# Antibody mutations at a charged surface of a HigA2-like domain

The site on the HigA2-like helix-turn-helix domain-containing protein from Nocardia posed a problem of mixed chemistry. Arginines and a lysine lay among acidic and aliphatic residues on its helices and loops, so a binder had to accommodate both signs of charge alongside nonpolar surface. The binder was an antibody Fv. All complexes were modeled, and every binding outcome was a prediction from those models rather than a measurement.

Target sequence: MAARAPLDKDERALRLQLMEAIDNERAQRCLNITEAAGLLGVRRPEYSYLVNQHVDRLSLSKLLSWARTMGVNYKLSLEISSPPQ

Starting design: VH: QVQLQQSGAELVKPGASVKLSCKASGYTFTVPHMHWVKQRPGQGLEWIGEIDPEDGETNYNQIFEGKATLTVDKSSTTAYLQLSSLTSEDSAVYYCARLVVAEGGEHYWGQGTSVTVSS VL: DIVMTQSPSSLTVTAGEKVTMTCKSSQSLLIKNLNINLLTWYQQIPGQPPKLLIYWGSIRASGVPDRFTGSGSGTDFTLTISSVQAEDLAVYYCQNFFDGPLTFGVGTKLELK

Predicted structure:
């Protein structure tokens, strides 16, 4: 397989936030890894990337889909700011 | 609208290989897994396996390991099923399917591709 | 590894009769804390791809008539058609979505007299 491109700093931060939120929801619902994977329609090793914070393995699009399925309440916004001096 | 358009019927000889295609449109190809299902004439459904189009990782039904190979081409949003060392037991209709069973779940199936293995 | 056993293999009934068919899994498909069973039922009319009927063991998919009811939990599941119509002639399959290979049952064929 081809090597992955380096992950942008801002995208990495956003992926980590979603991964944490998703796994917090799993824990709050008292689901084990197998059950969470089943609910998401994936296999246990794929969900394990999230638990083990393999941020480069799970795209933002996938994480947003998993967040919706797991029942994470989120709002996405972009604030455009002036450049720092 | 989601569409899964499968390649045309195949007539092949025993011992050969065949590669079937499934062109996906109408959704983000890399998010849901693509599944493949076999159905021999007049018989039931058999789950072959699934592939994650994001990275090409696969999960096979053990009975199809060594027989089936699943791949994807992200640039053409196409999934492939390759069948090797064909025998008469491989004569069947092969479906690709998007089997998402989350809340409000929607399944989409290709129309199926018939493979006939004859000498 | 999860084996799905459907019975009976076929049914012949008169239109308007109630039909019940079963699906047993070799392992529980229940997500206990959510009371969700990862079990799906399909209808396959001859010459067509399978069509989703019931997901999570008991939830009707969009457009599925009220006469179709999925019930059961854990390892024992039932599909009931309260009053069989001519268009219900099909083979009915269950599928495990819990773990391992996502195996199908062998199907139950429904025929009218």
């Amino acid at each position: 397989m081809a090597a992955r491109a380096p992950l942008d700093k801002d995208e990495r931060a956003l992926r980590l936030q979603l991964m944490e939120a998703i796994d917090n929801e799993r824990a709050q619902r008292c689901l084990n890894i197998t059950e969470a994977a089943g609910l998401l329609g994936v296999r246990r090793p794929e969900y394990s990337y999230l638990v083990n914070q393999h941020v480069d393995r799970l795209s933002l699009s996938k994480l947003l889909s998993w967040a919706r399925t797991m029942g994470v309440n989120y709002k996405l916004s972009l604030e455009i700011s002036s450049p720092p001096q | 609208q989601v569409q899964l358009q499968q390649s045309g019927a195949e007539l092949v000889k025993p011992g050969a290989s065949v590669k079937l295609s499934c062109k996906a449109s109408g959704y983000t190809f890399t998010v849901p897994h693509m599944h493949w299902v076999k159905q021999r004439p007049g018989q039931g459904l058999e789950w072959i396996g699934e592939i994650d189009p994001e990275d090409g990782e696969t999960n096979y039904n053990q009975i199809f390991e060594g027989k089936a190979t699943l791949t994807v081409d992200k640039s053409s949003t196409t999934a492939y099923l390759q069948l090797s060392s064909l025998t008469s037991e491989d004569s069947a209709v092969y479906y690709c399917a998007r089997l998402v069973v989350a809340e409000g779940g929607e399944h989409y199936w290709g129309q199926g591709t018939s493979v006939t293995v004859s000498s | 590894d999860i084996v799905m056993t459907q019975s009976p293999s076929s049914l012949t009934v008169t239109a308007g009769e109630k039909v019940t068919m079963t699906c047993k899994s070799s392992q529980s498909l229940l997500i206990k804390n959510l009371n969700i069973n990862l079990l799906t039922w399909y209808q396959q009319i001859p010459g067509q791809p399978p069509k989703l009927l019931i997901y999570w063991g008991s939830i009707r998919a969009s457009g599925v008539p009220d006469r179709f009811t999925g019930s059961g939990s854990g390892t024992d599941f039932t599909l009931t058609i309260s009053s069989v119509q001519a268009e219900d002639l099909a083979v009915y399959y269950c599928q495990n979505f819990f773990d391992g290979p996502l195996t199908f049952g062998v199907g139950t064929k429904l025929e009218l007299k």

Numbering is sequential along each chain rather than by an antibody scheme, and antibody residues are marked heavy or light. Each design was made from the current lead, the best design up to that point.

## Heavy E50W and E54D

In CDR-H2, heavy Glu50 lay against target Arg43 and formed a salt bridge with it, while heavy Glu54 hydrogen-bonded to target Ser59. Benchmarked against the starting design, the E50W/E54D variant ranked far lower for predicted binding. No reliable binding geometry emerged. Tryptophan cannot form a salt bridge, and the shorter aspartate may have missed the serine, but the two effects were not separated.

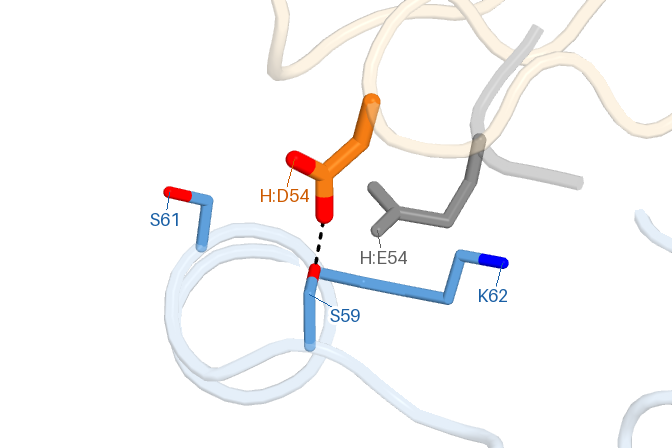
Heavy E54D is shown with the old side chain in gray, the new one in orange, and target Ser59, Ser61 and Lys62 in blue. In every panel, a dashed line is a polar contact in that particular model; the description keeps to bonds found in a majority of the models.

## Heavy H33S and D52F

Heavy His33 in CDR-H1 contacted target Val42 and hydrogen-bonded to target Glu46. Heavy Asp52 in CDR-H2 sat near that same acid while pairing with target Lys62. In the models, H33S with D52F seemed to diminish affinity sharply. The antibody could not be placed with confidence. Losing two polar interactions probably outweighed any relief of repulsion between the acids.

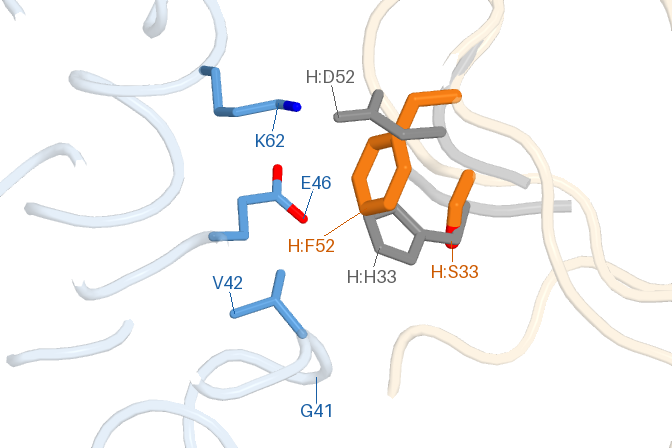
Heavy H33S and D52F are overlaid on the earlier pose beside target Val42, Glu46 and Lys62.

## Heavy N59Y and light I31F

These mutations put aromatic rings where heavy Asn59 in CDR-H2 met target Arg43 and light Ile31 in CDR-L1 met target Glu35. In silico, the pair was expected to lower affinity greatly. The resulting complex was poorly defined. Either ring may have been too bulky for the space available.

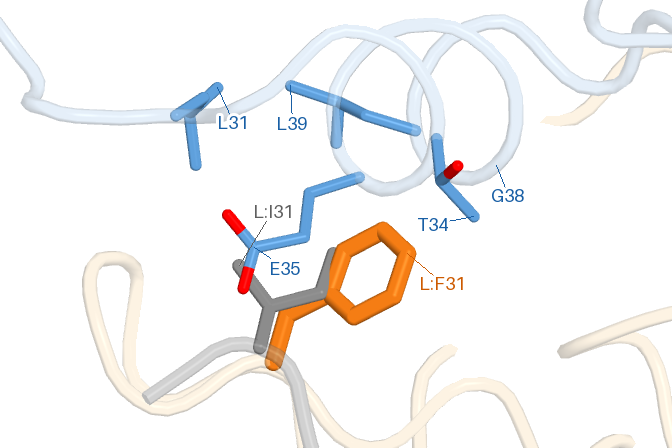
Light I31F is shown with target Leu31, Thr34, Glu35, Gly38 and Leu39.

## Light W56V

Light Trp56 in CDR-L2, which rested on target Leu39, became valine. Against the current lead, the W56V variant ranked higher for predicted binding and was carried forward. The valine made no persistent target contact, and heavy Glu50 lost its packing with target Arg43 while keeping the salt bridge. These contacts did not explain the gain, although removing a large ring may have eased the fit of neighboring loops.

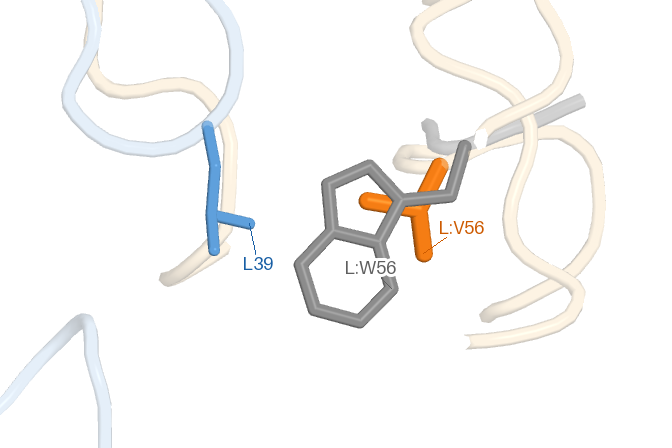
Light W56V is shown with target Leu39.

## Light F98D

Light Phe98 in CDR-L3 lay against target Glu35 and was changed to aspartate. F98D appeared to diminish predicted affinity severely. Modeling gave no dependable pose. The likely cause was that a broad packing surface had been exchanged for a negative charge beside a target carboxylate.

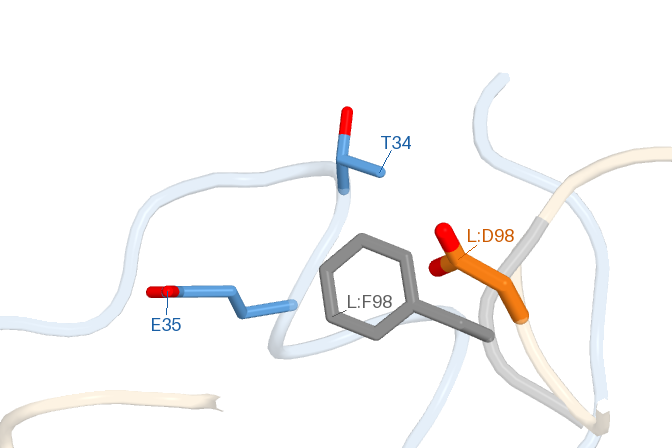
Light F98D is overlaid on the earlier pose near target Thr34 and Glu35.

## Heavy E50R and light I31E

E50R reversed the charge of heavy Glu50, the partner of target Arg43, and I31E put an acid where light Ile31 touched target Glu35. By computation, the two mutations were expected to lower affinity substantially. The binding mode was unresolved. Each mutation would have brought like charges together, so repulsion at either position was plausible.

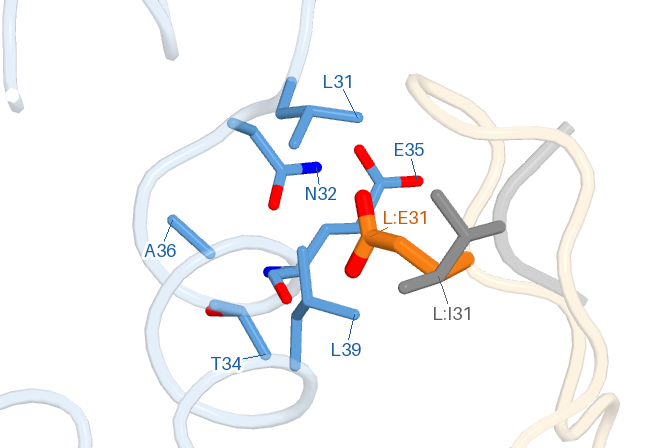
Light I31E is overlaid on the earlier pose near target Leu31, Thr34, Glu35 and Leu39.

## Heavy H107L

Heavy His107 in CDR-H3, which had no lasting contact with the target, became leucine. Compared with the current lead, the H107L variant ranked about equally for predicted binding and was not retained. Leucine did not engage the target either, which probably accounted for the neutral result.

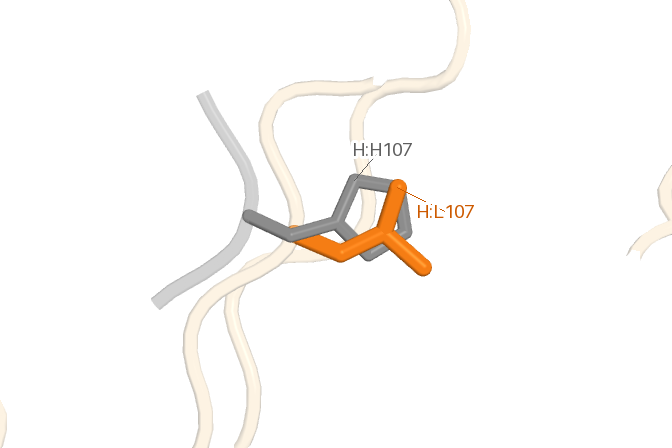
Heavy H107L is shown with no target residue close enough to draw.

## Heavy T30V and D52Y

Heavy Thr30 in CDR-H1 grazed target Lys62, the residue with which heavy Asp52 formed its salt bridge. T30V with D52Y seemed to diminish modeled affinity greatly. No trustworthy complex was obtained. As with D52F, a neutral ring had replaced the acid facing the lysine, which suggested a shared cause, although both designs carried a second mutation.

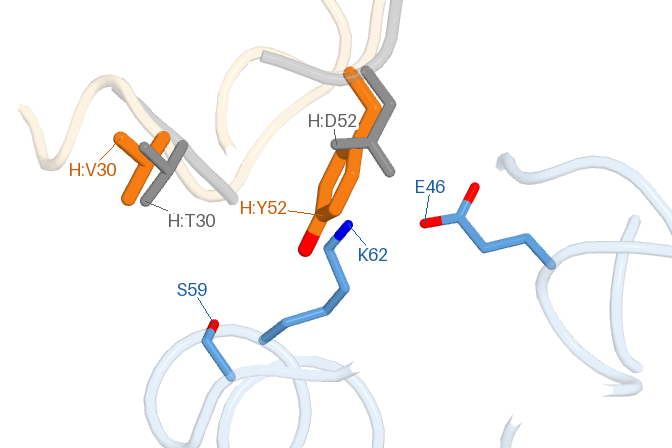
Heavy T30V and D52Y are overlaid on the earlier pose with target Glu46, Ser59 and Lys62.

## Heavy P32F and D55M

Heavy Pro32 in CDR-H1 made no stable target contact, and heavy Asp55 in CDR-H2 only brushed target Met1, Arg4 and Tyr49. In silico, P32F with D55M was expected to raise affinity, and both joined light W56V in the current lead.

Heavy Met55 packed against target Arg57, heavy Phe32 lightly touched target Ser65, and heavy Glu57 gained packing with target Tyr49. Methionine can lie along the hydrocarbon stem of an arginine and costs less to desolvate than aspartate. That may have helped, but neither mutation was tested alone.

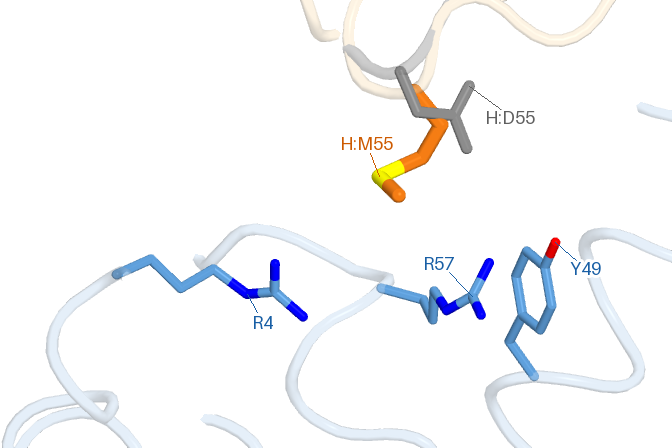
Heavy D55M is shown with target Arg4, Tyr49 and Arg57.

## Heavy E50Y and light F98Y

Tyrosine replaced both heavy Glu50, which in the current lead packed and paired with target Arg43, and light Phe98, which contacted target Glu35. Benchmarked against that lead, the variant ranked far lower for predicted binding. Its orientation on the target was uncertain. Removal of the salt bridge was a likely contributor, though the added hydroxyl at light position 98 could also have mattered.

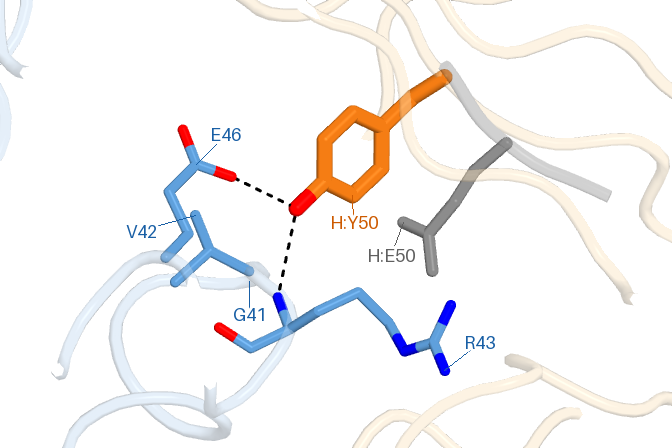
Heavy E50Y is shown with target Gly41, Val42, Arg43 and Glu46.

## Light G100D

Light Gly100 in CDR-L3, in marginal contact with target Arg43, became aspartate. G100D appeared to diminish computed affinity sharply. No convincing pose was found, despite the prospect of an acid pairing with the arginine. Glycine fits tight spaces and adopts backbone angles that other residues disfavor, and the loop may have depended on either property.

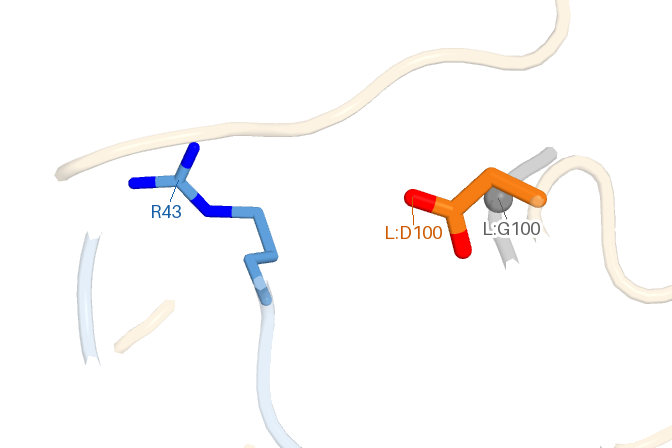
Light G100D is shown with target Arg43.

## Heavy E50V

This design changed only heavy Glu50, the packing and salt-bridge partner of target Arg43. In the calculations, E50V was expected to lower affinity greatly. The model did not settle on a binding mode. Because valine is small, excess bulk was an unlikely explanation. Loss of the carboxylate fitted this result as well as those of the double mutants carrying tryptophan, arginine or tyrosine here.

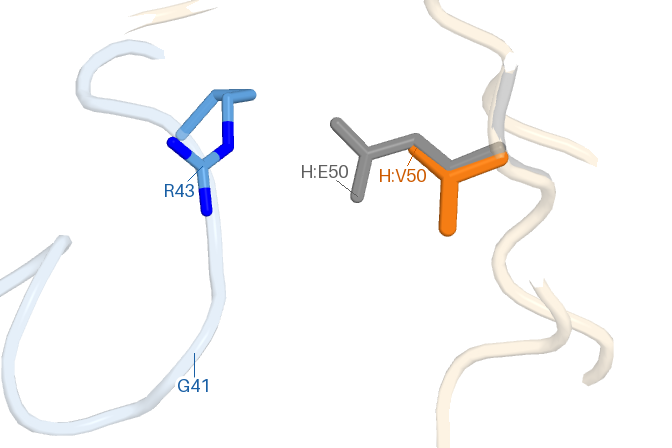
Heavy E50V is overlaid on the earlier pose beside target Gly41 and Arg43.

## Heavy D52Y

Heavy Asp52, paired with target Lys62 and close to target Glu46, became tyrosine with no accompanying mutation. Relative to the current lead, the D52Y variant ranked far lower for predicted binding. New contacts could not be assigned reliably. The salt bridge was probably worth more than the nearby repulsion cost, but only aromatic replacements were tried, so crowding remained an alternative explanation.

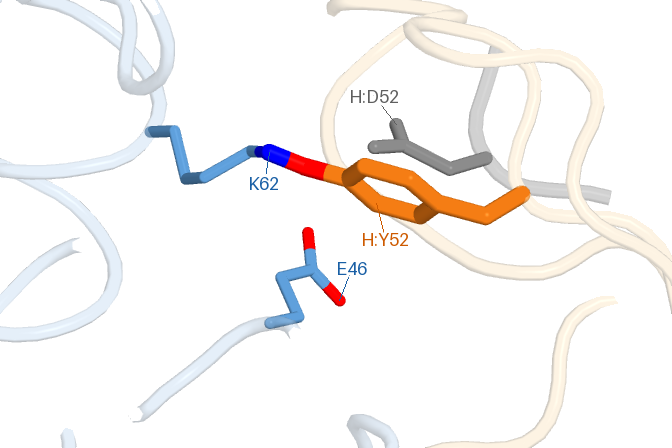
Heavy D52Y is shown with target Glu46 and Lys62.

## Heavy A102E and light F97L

Heavy Ala102 in CDR-H3 skimmed target Leu39, and light Phe97 in CDR-L3 made faint contact with target Gly38 and Arg43. A102E with F97L seemed to enhance predicted affinity, and both entered the current lead.

Heavy Glu102 just reached target Ser65 and Arg68, while light Leu97 kept only a slight contact with target Gly38. Nearby, light Asp99 gained a salt bridge to target Arg43. The smaller leucine may have let CDR-L3 adjust, and the glutamate may have been attracted to target Arg68, but the contributions were not isolated.

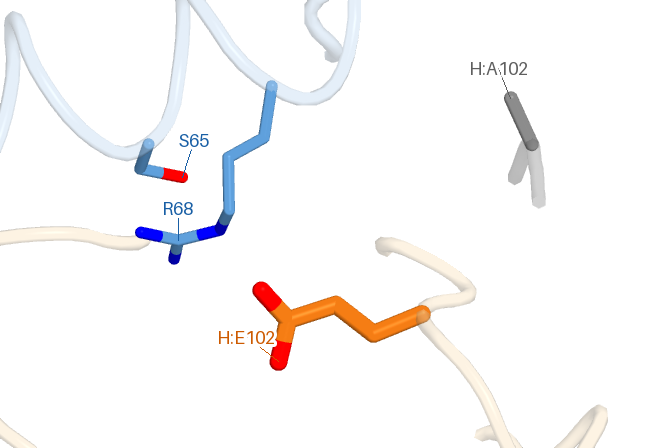
Heavy A102E is shown near target Ser65 and Arg68, with the earlier antibody overlaid on the variant's pose.

## Heavy E54M and light L102P

Heavy Glu54 lay against target Ser59, hydrogen-bonded to its backbone and side chain, and formed a salt bridge with target Lys62. Light Leu102 in CDR-L3 grazed target Arg43. In silico, E54M with L102P was expected to lower affinity.

Heavy Met54 packed along target Arg57, Leu58 and Ser59, and light Pro102 had no consistent contact. Light Asp99 exchanged its salt bridge for packing with target Thr34, while heavy Asn59 gained contact with target Arg43. The added packing apparently did not repay the polar bonds lost from both chains.

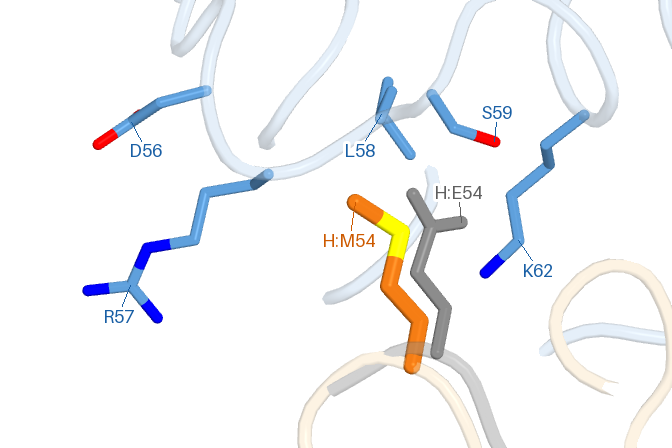
Heavy E54M is shown with target Arg57, Leu58, Ser59 and Lys62.

## Heavy F32Y and light D99E

Two conservative mutations altered heavy Phe32, which lightly touched target Ser65, and light Asp99, which paired with target Arg43. Benchmarked against the current lead, the F32Y/D99E variant ranked lower for predicted binding. Heavy Tyr32 only brushed target Ser65 and Arg68. Light Glu99 made glancing contact with target Thr34 and Arg43 but no salt bridge, suggesting that this pairing depended on side-chain length as well as charge.

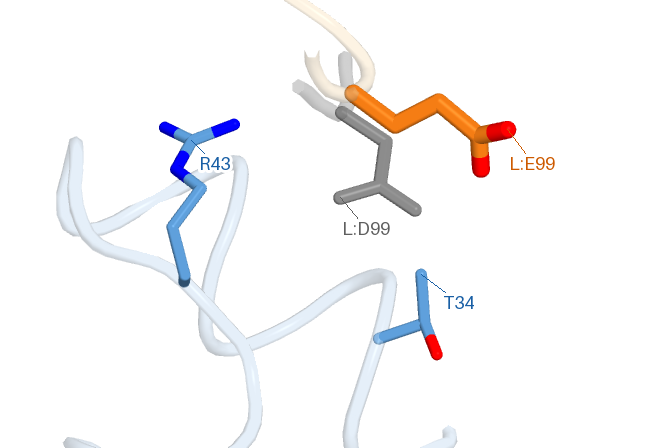
Light D99E is shown with target Thr34 and Arg43.

## Light L30R and L38T

In CDR-L1, light Leu30 scarcely reached target Glu35, and light Leu38 rested on target Gly38. L30R with L38T appeared to diminish modeled affinity severely.

Light Arg30 formed no salt bridge with target Glu35, remaining in marginal contact, and light Thr38 no longer engaged the target. Elsewhere, heavy Glu102 gained a hydrogen bond to target Thr69, and light Asn33 and Leu34 gained packing with target Cys30 and Arg29, respectively. Threonine may have been too short and polar to cover the helix surface exposed at the glycine, though the arginine could have shared responsibility.

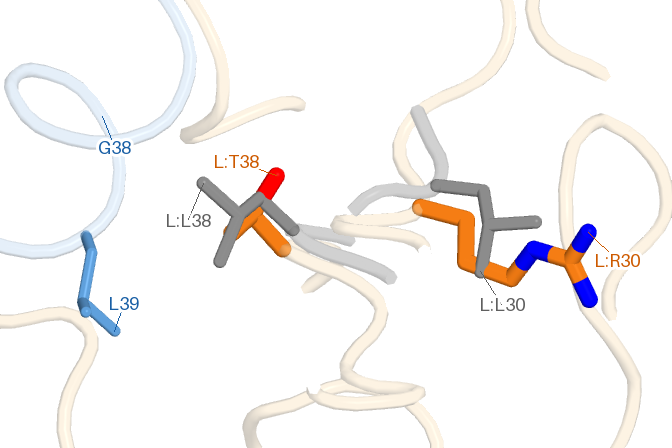
Light L30R and L38T are shown with target Gly38 and Leu39.

## The final design

The best design combined heavy P32F, D55M and A102E with light W56V and F97L. It ranked far above the starting design for predicted binding, and its interface was modeled with moderate confidence.

Final sequence: VH: QVQLQQSGAELVKPGASVKLSCKASGYTFTVFHMHWVKQRPGQGLEWIGEIDPEMGETNYNQIFEGKATLTVDKSSTTAYLQLSSLTSEDSAVYYCARLVVEEGGEHYWGQGTSVTVSS VL: DIVMTQSPSSLTVTAGEKVTMTCKSSQSLLIKNLNINLLTWYQQIPGQPPKLLIYVGSIRASGVPDRFTGSGSGTDFTLTISSVQAEDLAVYYCQNLFDGPLTFGVGTKLELK

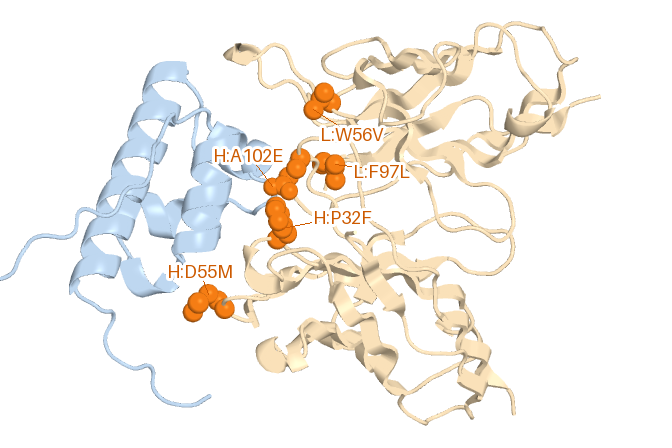
The final complex is shown with the target in pale blue, the antibody in pale orange, and side chains that differ from the start as orange spheres.

## What the predictions favored

The predictions favored precisely placed acids facing the target's basic residues. Heavy Glu50 and light Asp99 paired with target Arg43, heavy Asp52 and Glu54 with target Lys62, and heavy Glu57 with target Arg57. Single mutations gave the clearest support for glutamate at heavy 50 and aspartate at heavy 52. Heavy His33 added a hydrogen bond to target Glu46.

Around this polar network, the models favored nonpolar packing, with light Ile31 and Phe98 against target Glu35 and light Leu38 over target Gly38. Predicted gains came from designs that left the salt-bridging residues in place. They carried smaller aliphatic residues at light 56 and 97, phenylalanine at heavy 32, methionine at heavy 55 and glutamate at heavy 102, although only light W56V was assessed alone.

The predictions argued against removing or resizing the paired acids, placing an acid beside target Glu35, or replacing light Gly100 with aspartate. An opposite charge nearby on the target was not enough, as the side chain also seemed to need the room and reach to pair with it.